Biochemist: What is the target, and where does the binder sit?

Structural biologist: It is the L25 domain of an Actinomycetota protein related to bL25 of the large ribosomal subunit. The binder, a nanobody, covers a surface made mostly of strands, with helical and loop residues alongside. Every structure and outcome here is computed, not measured.

Biochemist: The target sequence is: MEERTLAAAKGRSTGSRESRRLVRAGRVPAIVYGGGEESVLLTVDSQEFERFMRTTPPGERVVSLRFDDGTAMTVTTHQVDRHPFRDYVRHVDFLRTSVS

The starting nanobody is: QVQLQQSGGGLVQAGGSLRLSCAASGRTFSRYLMGWFRQAPGKEREFVGGIAPVGGATTYADSVRGRFTISRDDAKATVYLQMNSLKPEDTAVYYCATIKTMYRALMGEGADIWGQGTQVTVSS

Predicted starting complex, target first:
Amino acid sequence: MEERTLAAAKGRSTGSRESRRLVRAGRVPAIVYGGGEESVLLTVDSQEFERFMRTTPPGERVVSLRFDDGTAMTVTTHQVDRHPFRDYVRHVDFLRTSVS
Amino acid sequence: QVQLQQSGGGLVQAGGSLRLSCAASGRTFSRYLMGWFRQAPGKEREFVGGIAPVGGATTYADSVRGRFTISRDDAKATVYLQMNSLKPEDTAVYYCATIKTMYRALMGEGADIWGQGTQVTVSS
């Protein structure tokens, strides 16, 4: 089976204003932690992430995050926070899986 | 549900070390993300660091990275904050809490159940 990939962009985004701007721009704010490395703030495309969630069974949600500098991380979704009244993801906690 | 009981704290000189403990009741501790927060007088409460359940992955605020270490002992249902190289700026009431997501905690949100707080005072 081919590993799934999401394009990701690293960022220093913090605070409610910037998070809302990212969501309006079709980005999902996220953090990666674990694997003995420092956490990384990032974004992924909302439509790509939703497609990944729809097409990947809960027990199989491993994905490669690929960045513009050519680097990648293998992660799983650890926590997914959805808007309580709208059908969209507000942010995601990713957990590194290839570095334990 | 879970209740959090903090211990440790006190007065320490700059450059010193202190360890805080946060014990949970209710035997569901191993499933929670846990966080440490602090509030200095006249300031807003801020995130210090957090620890994920499985694997013990940690995240720290920039102001404490390299000096503070969070650990957990699931058998004792306890999370610890080891504070080294303490500075007067670290003086605050420290709180442990359950947190909903690491992202929200880093944004200063997402804490659910709080410990009672413990004073840490760092003298110069």

Numbering runs sequentially along each chain, without an antibody scheme. Would Y103L, in the binder's CDR3, count as affinity-maturing?

Structural biologist: No, predicted affinity erodes. Y103 hydrogen-bonds to target S19, lies against P29, A30, I31, L41 and H91, and bonds through its backbone to D93. Leucine cannot make the side-chain hydrogen bond, but this candidate has no reliable pose to confirm that explanation.

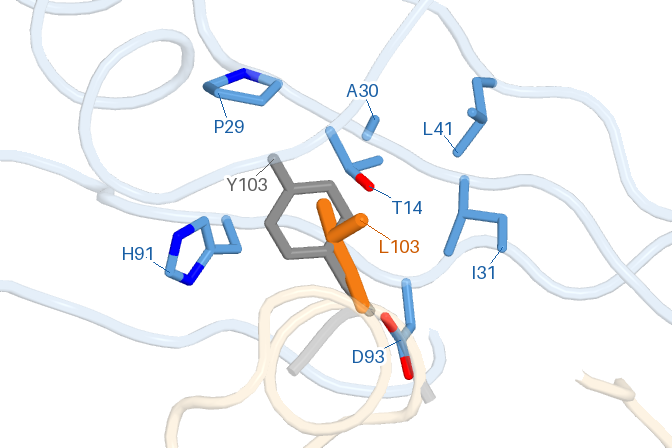
Y103L near target P29, I31 and H91, with the old side chain gray, the new one orange and target residues blue. Dashes in these pictures mark polar contacts in a single prediction; the description keeps to bonds found in a majority of the models.

Biochemist: Do L33A in CDR1 and A57G in CDR2 together reduce affinity?

Structural biologist: Yes, predicted affinity falls sharply. Binder L33 rests on target H78, and A57 on target Y33. Both substitutions remove nonpolar surface, but the placement becomes uncertain and neither can be blamed alone.

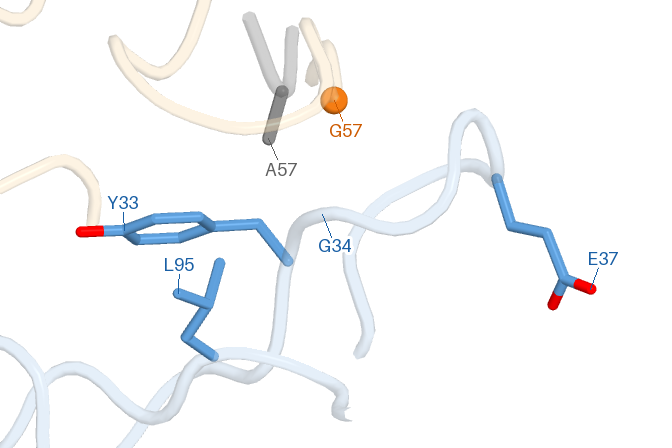
A57G beside target Y33 and G34.

Biochemist: Does pairing P53L in CDR2 with Y103Q raise, lower or preserve binding?

Structural biologist: It lowers predicted binding greatly. P53 only grazes target H78, while Y103 has many partners. Losing both the rigid proline and the aromatic ring may unsettle two loops, and no dependable arrangement emerges.

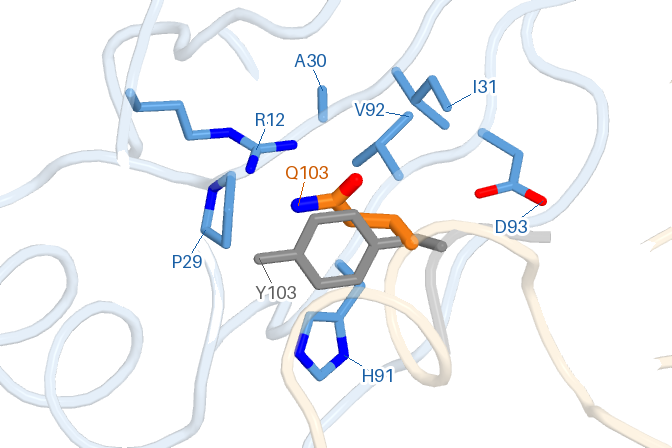
Y103Q near target P29, I31 and H91.

Biochemist: Would A52L in CDR2, combined with Y103L, mature affinity?

Structural biologist: No, computed affinity erodes badly. A52 just brushes target Y33 and H78. The loss exceeds that of Y103L alone, so leucine may be too bulky at 52, though the complex is too uncertain to show a clash.

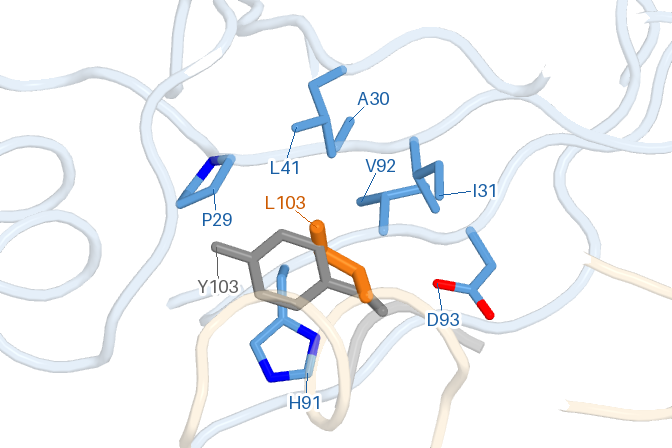
Y103L among target A30, I31 and L41.

Biochemist: Is affinity reduced by L33V with T59S?

Structural biologist: Yes, steeply, in the prediction. Binder L33 touches target H78, and T59 in CDR2 touches S39. Each substitution removes one carbon, perhaps loosening both contacts, but the nanobody cannot be placed with confidence.

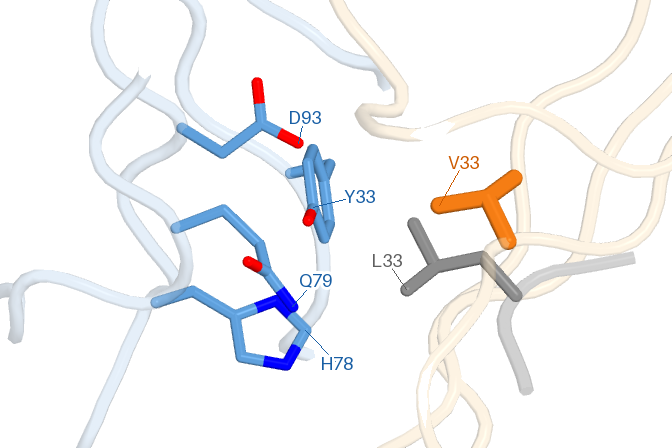
L33V near target H78 and Q79.

Biochemist: Which way does Y103N move binding?

Structural biologist: Down, as modelled. Asparagine is polar but lacks tyrosine's reach toward target S19 and its broad face against I31 and L41. With the pose unresolved, what it does instead is unknown.

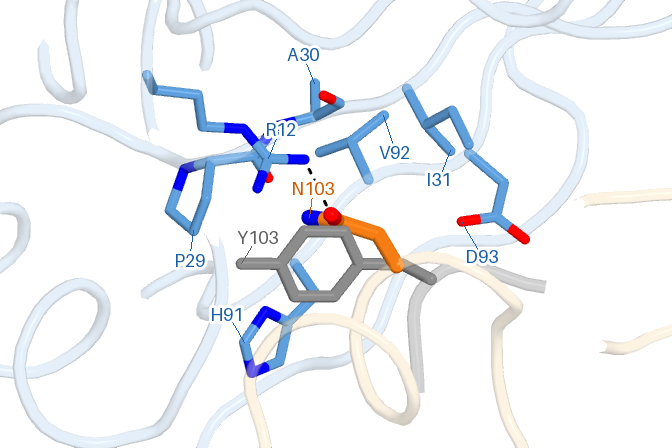
Y103N near target P29, I31 and H91.

Biochemist: Are T59A and the CDR3 substitution L106P a maturing pair?

Structural biologist: No, expected affinity drops far. T59 meets target S39, and L106 meets L41. Alanine shortens one contact, while proline restricts the backbone at the other. Either could explain why no credible pose appears.

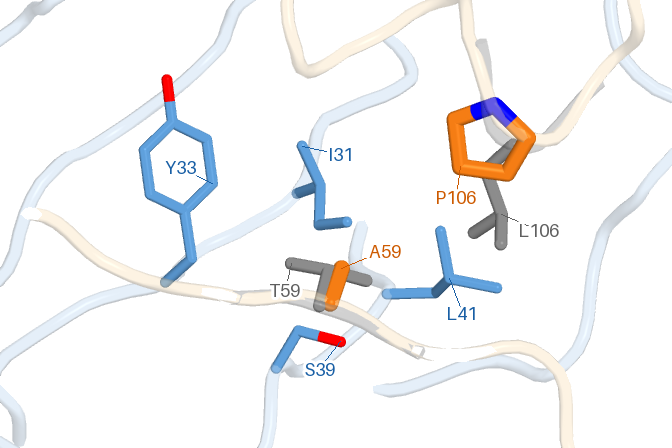
T59A and L106P near target S39 and L41, with the variant laid onto the earlier design's pose.

Biochemist: Does L106V reduce affinity?

Structural biologist: No, predicted affinity increases, making this the best design so far. Leucine leans on target L41, whereas valine settles against I31, and binder M107 takes up the L41 contact. The shorter side chain seems to let the loop cover more of this hydrophobic patch.

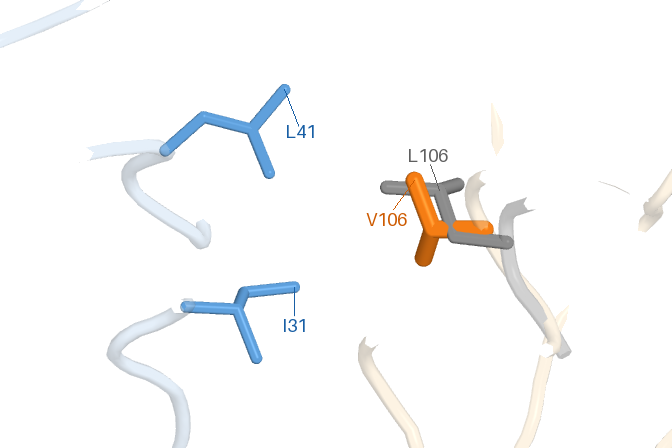
L106V beside target I31 and L41.

Biochemist: On that background, what do M102Y and V106W in CDR3 do to binding?

Structural biologist: They lower it heavily in the model. M102 nestles against target I31 and Y33, with a backbone hydrogen bond to D93, and V106 also touches I31. Two large rings might crowd this patch, although there is no trustworthy structure to inspect.

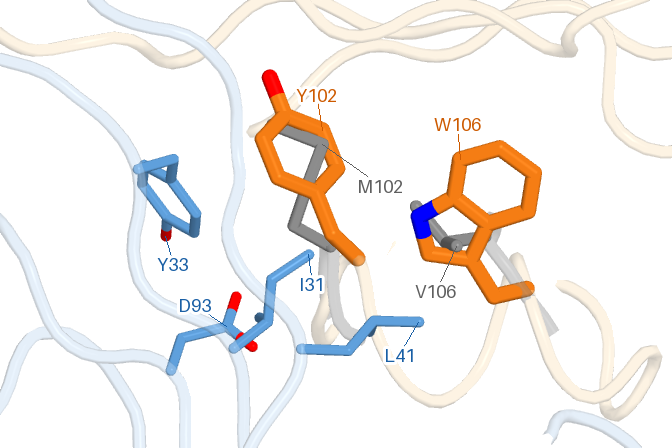
M102Y and V106W around target I31, Y33 and L41.

Biochemist: Would R104H, also in CDR3, mature affinity?

Structural biologist: No, predicted affinity erodes severely. R104 lies against target H91 but close to the positive R90. Histidine should ease that repulsion, yet the pose becomes unreliable. The contacts don't explain this.

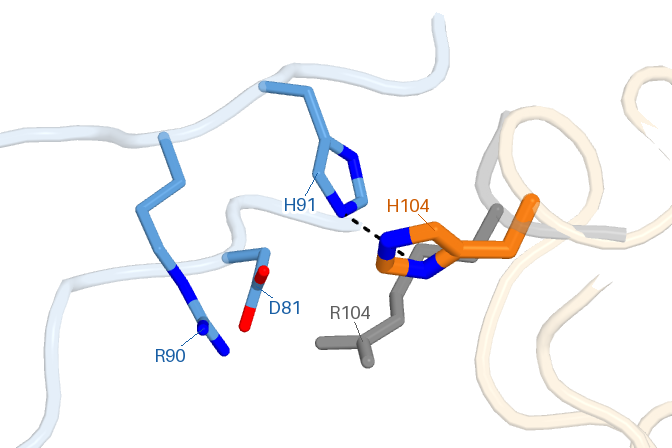
R104H near target D81, R90 and H91.

Biochemist: Does G55E in CDR2, together with Y103S, reduce affinity?

Structural biologist: No, computed affinity rises, and both substitutions join L106V in the best design so far. G55 has no steady partner, but E55 hydrogen-bonds to the backbone of target G35. S103 gives up S19 and L41, keeps the D93 backbone bond, and hydrogen-bonds to H91 and the P29 backbone. Its short hydroxyl arm seems suited to polar groups close by.

Binder P53 and V54 now rest on target H78, and L33 on Q79, while the V106 contact with I31 and the M107 contact with L41 disappear. Neither substitution can claim the gain alone.

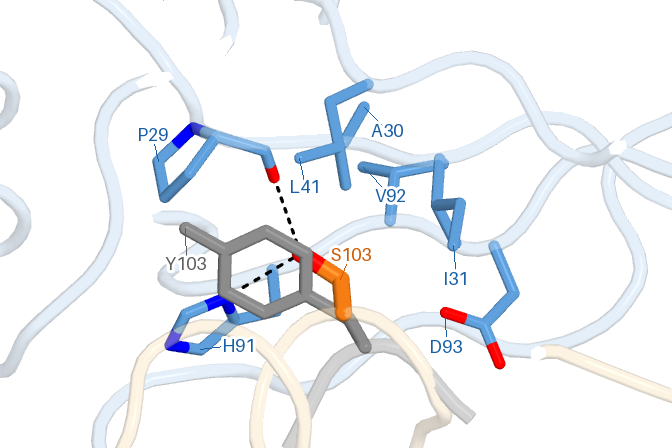
Y103S near target P29, A30 and H91.

Biochemist: Do T101I and R104D in CDR3 raise, lower or preserve binding?

Structural biologist: They lower predicted binding by a wide margin. T101 sits among the polar target residues Q79, D81 and D93, which may suit isoleucine poorly. Aspartate at 104 could attract R90 but also repel D81. No firm pose settles the matter.

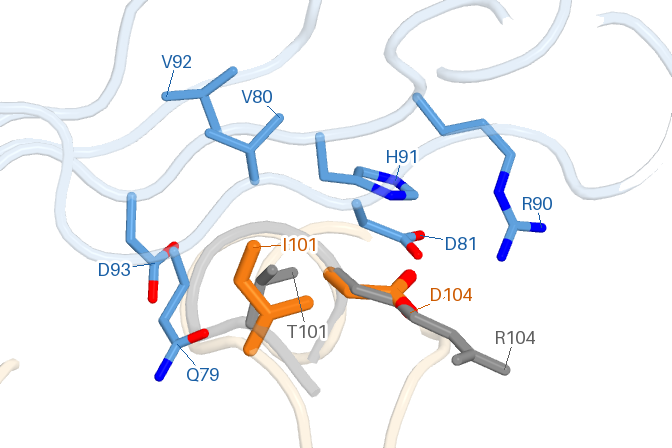
T101I and R104D near target Q79, D81 and R90.

Biochemist: Would you call A57N with S103G affinity-maturing?

Structural biologist: No, modelled affinity erodes sharply, and the placement is doubtful. Asparagine puts a polar group where A57 touches target Y33. Glycine removes the hydroxyl that bonds to P29 and H91, and may make CDR3 floppier.

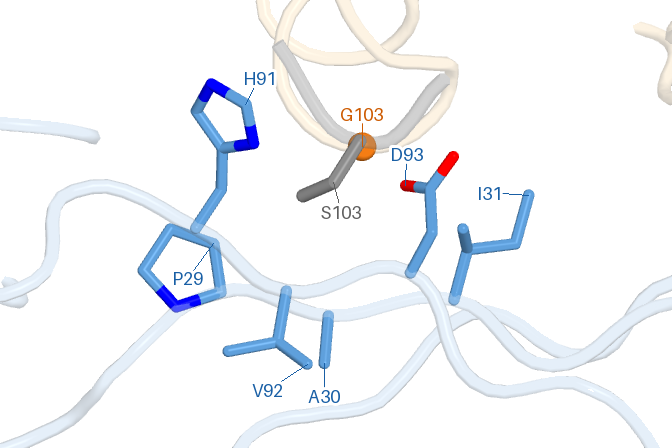
S103G near target P29, H91 and D93.

Biochemist: Does P53N combined with R104H reduce affinity?

Structural biologist: No, it is predicted to increase, and this becomes the best design so far. N53 hydrogen-bonds to target H78, which proline only rests against. H104 keeps the H91 contact without the like charge beside R90. Binder S103 gains a backbone bond to R12, although T101 loses D81, M107 loses a backbone bond to G15, and E109 loses its bond to S19.

R104H alone fares badly on the earlier background, so its effect apparently depends on the surrounding substitutions.

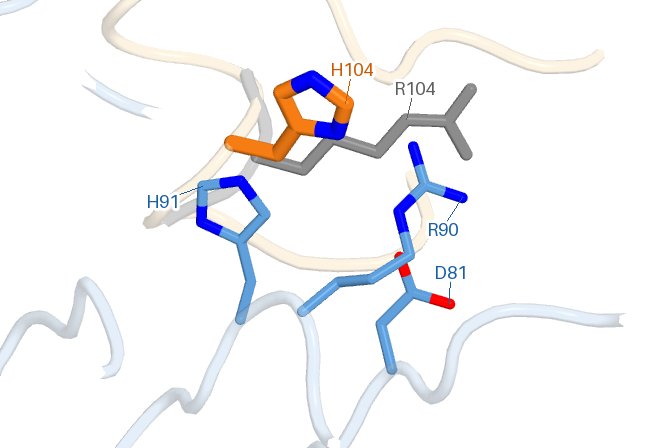
R104H beside target R90 and H91.

Biochemist: From there, how does S103R affect binding?

Structural biologist: It lowers predicted binding. Arginine reaches target L41 and the S13 backbone and keeps the A30 and D93 bonds, but loses serine's hydrogen bonds to R12, H91 and P29. Binder D62 gains a salt bridge with R12, while T101 leaves H91. The longer reach apparently cannot replace serine's compact network.

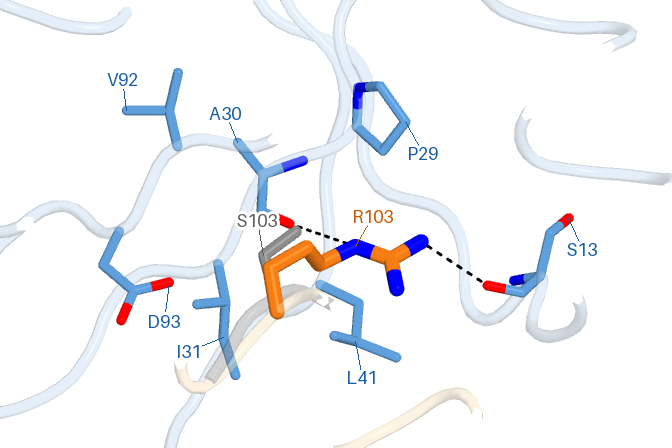
S103R near target S13, A30 and L41.

Biochemist: Could E55R with V106A be considered maturing?

Structural biologist: No, predicted affinity suffers a large loss. Arginine cannot accept a hydrogen bond as glutamate can, and position 55 loses target G35 without finding another steady partner. V106 by now rests on L41, while alanine only skims T14, I31 and L41. Binder T101 loses H91 and S103 loses its backbone bond to R12, and new contacts from R65 and M107 evidently don't compensate.

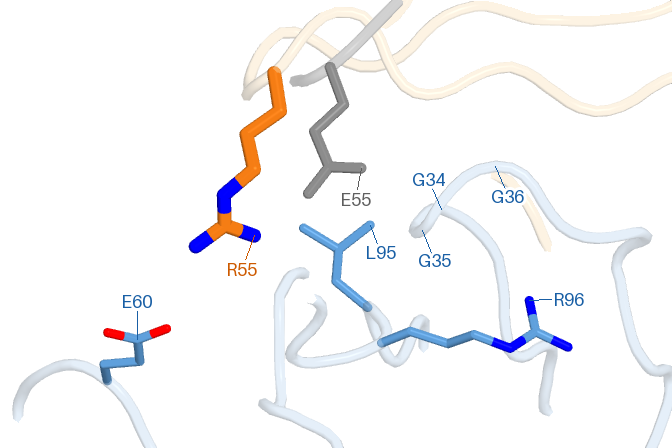
E55R near target G34, G35 and R96.

Biochemist: Does A57V reduce affinity?

Structural biologist: Yes, computed affinity decreases. Valine still touches target Y33, but binder T59 loses S39. The extra bulk may nudge that stretch of CDR2 away.

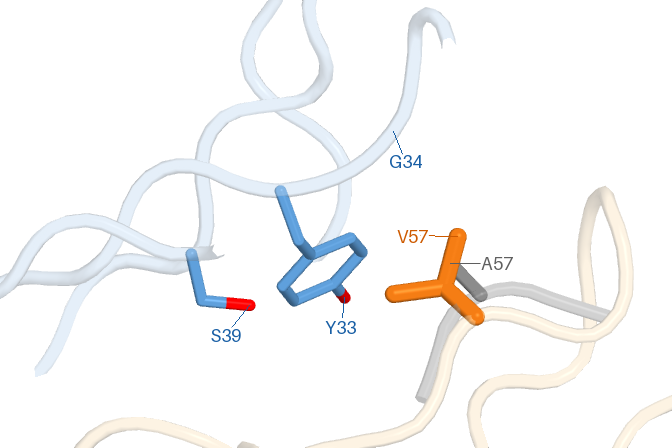
A57V beside target Y33, G34 and S39.

Biochemist: Does I99V in CDR3 raise, lower or preserve binding?

Structural biologist: It roughly preserves predicted binding. Neither side chain has a steady target contact, and the substitution is not carried forward.

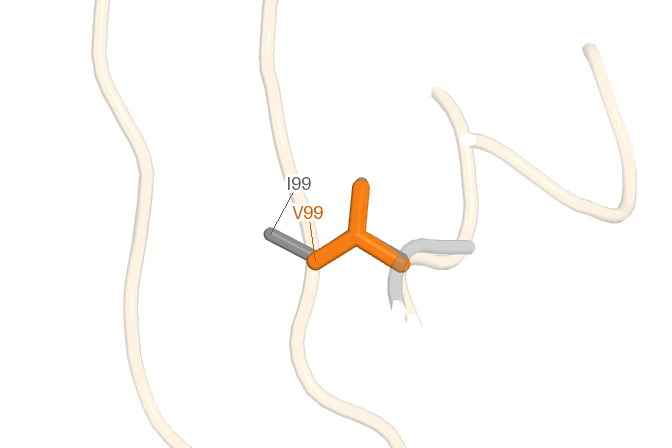
I99V, with no target residue close enough to be drawn.

Biochemist: Which design is best overall?

Structural biologist: The one carrying P53N, G55E, Y103S, R104H and L106V. It has a confidently modelled interface and far better predicted binding than the start.

Its sequence is: QVQLQQSGGGLVQAGGSLRLSCAASGRTFSRYLMGWFRQAPGKEREFVGGIANVEGATTYADSVRGRFTISRDDAKATVYLQMNSLKPEDTAVYYCATIKTMSHAVMGEGADIWGQGTQVTVSS

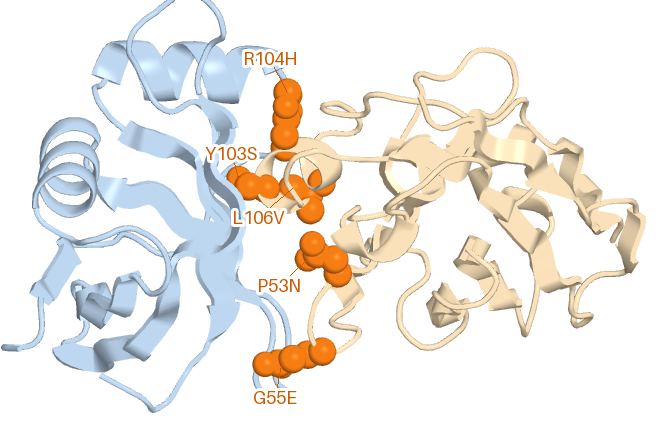
The final complex, with the target pale blue, the binder pale orange and side chains that differ from the start as orange spheres.

Biochemist: So what does this target want from a binder?

Structural biologist: The predictions favor a CDR3 anchored to target D93 through the backbone of 102 and 103. The best arrangement has threonine at 101 beside Q79, methionine at 102 against I31 and Y33, and a small hydroxyl at 103 bonding to R12, H91 and nearby backbone. A modest hydrophobic side chain at 106 serves the I31 and L41 patch, and M107 covers T14, S19 and H91. Histidine at 104 suits H91, but only in the right context.

In CDR2, they favor a polar partner for target H78 at 53, a nonpolar V54 against H78 and L95, an acceptor for G35 at 55, alanines at 52 and 57 against Y33, and threonine at 59 for S39. In CDR1, leucine at 33 rests on Q79.

They disfavor extra bulk at 57 and leucine, asparagine or arginine at 103. With less certainty, because the substitutions come in pairs, they also argue against large rings at 102 and 106, arginine at 55, and trimming 33 or 59.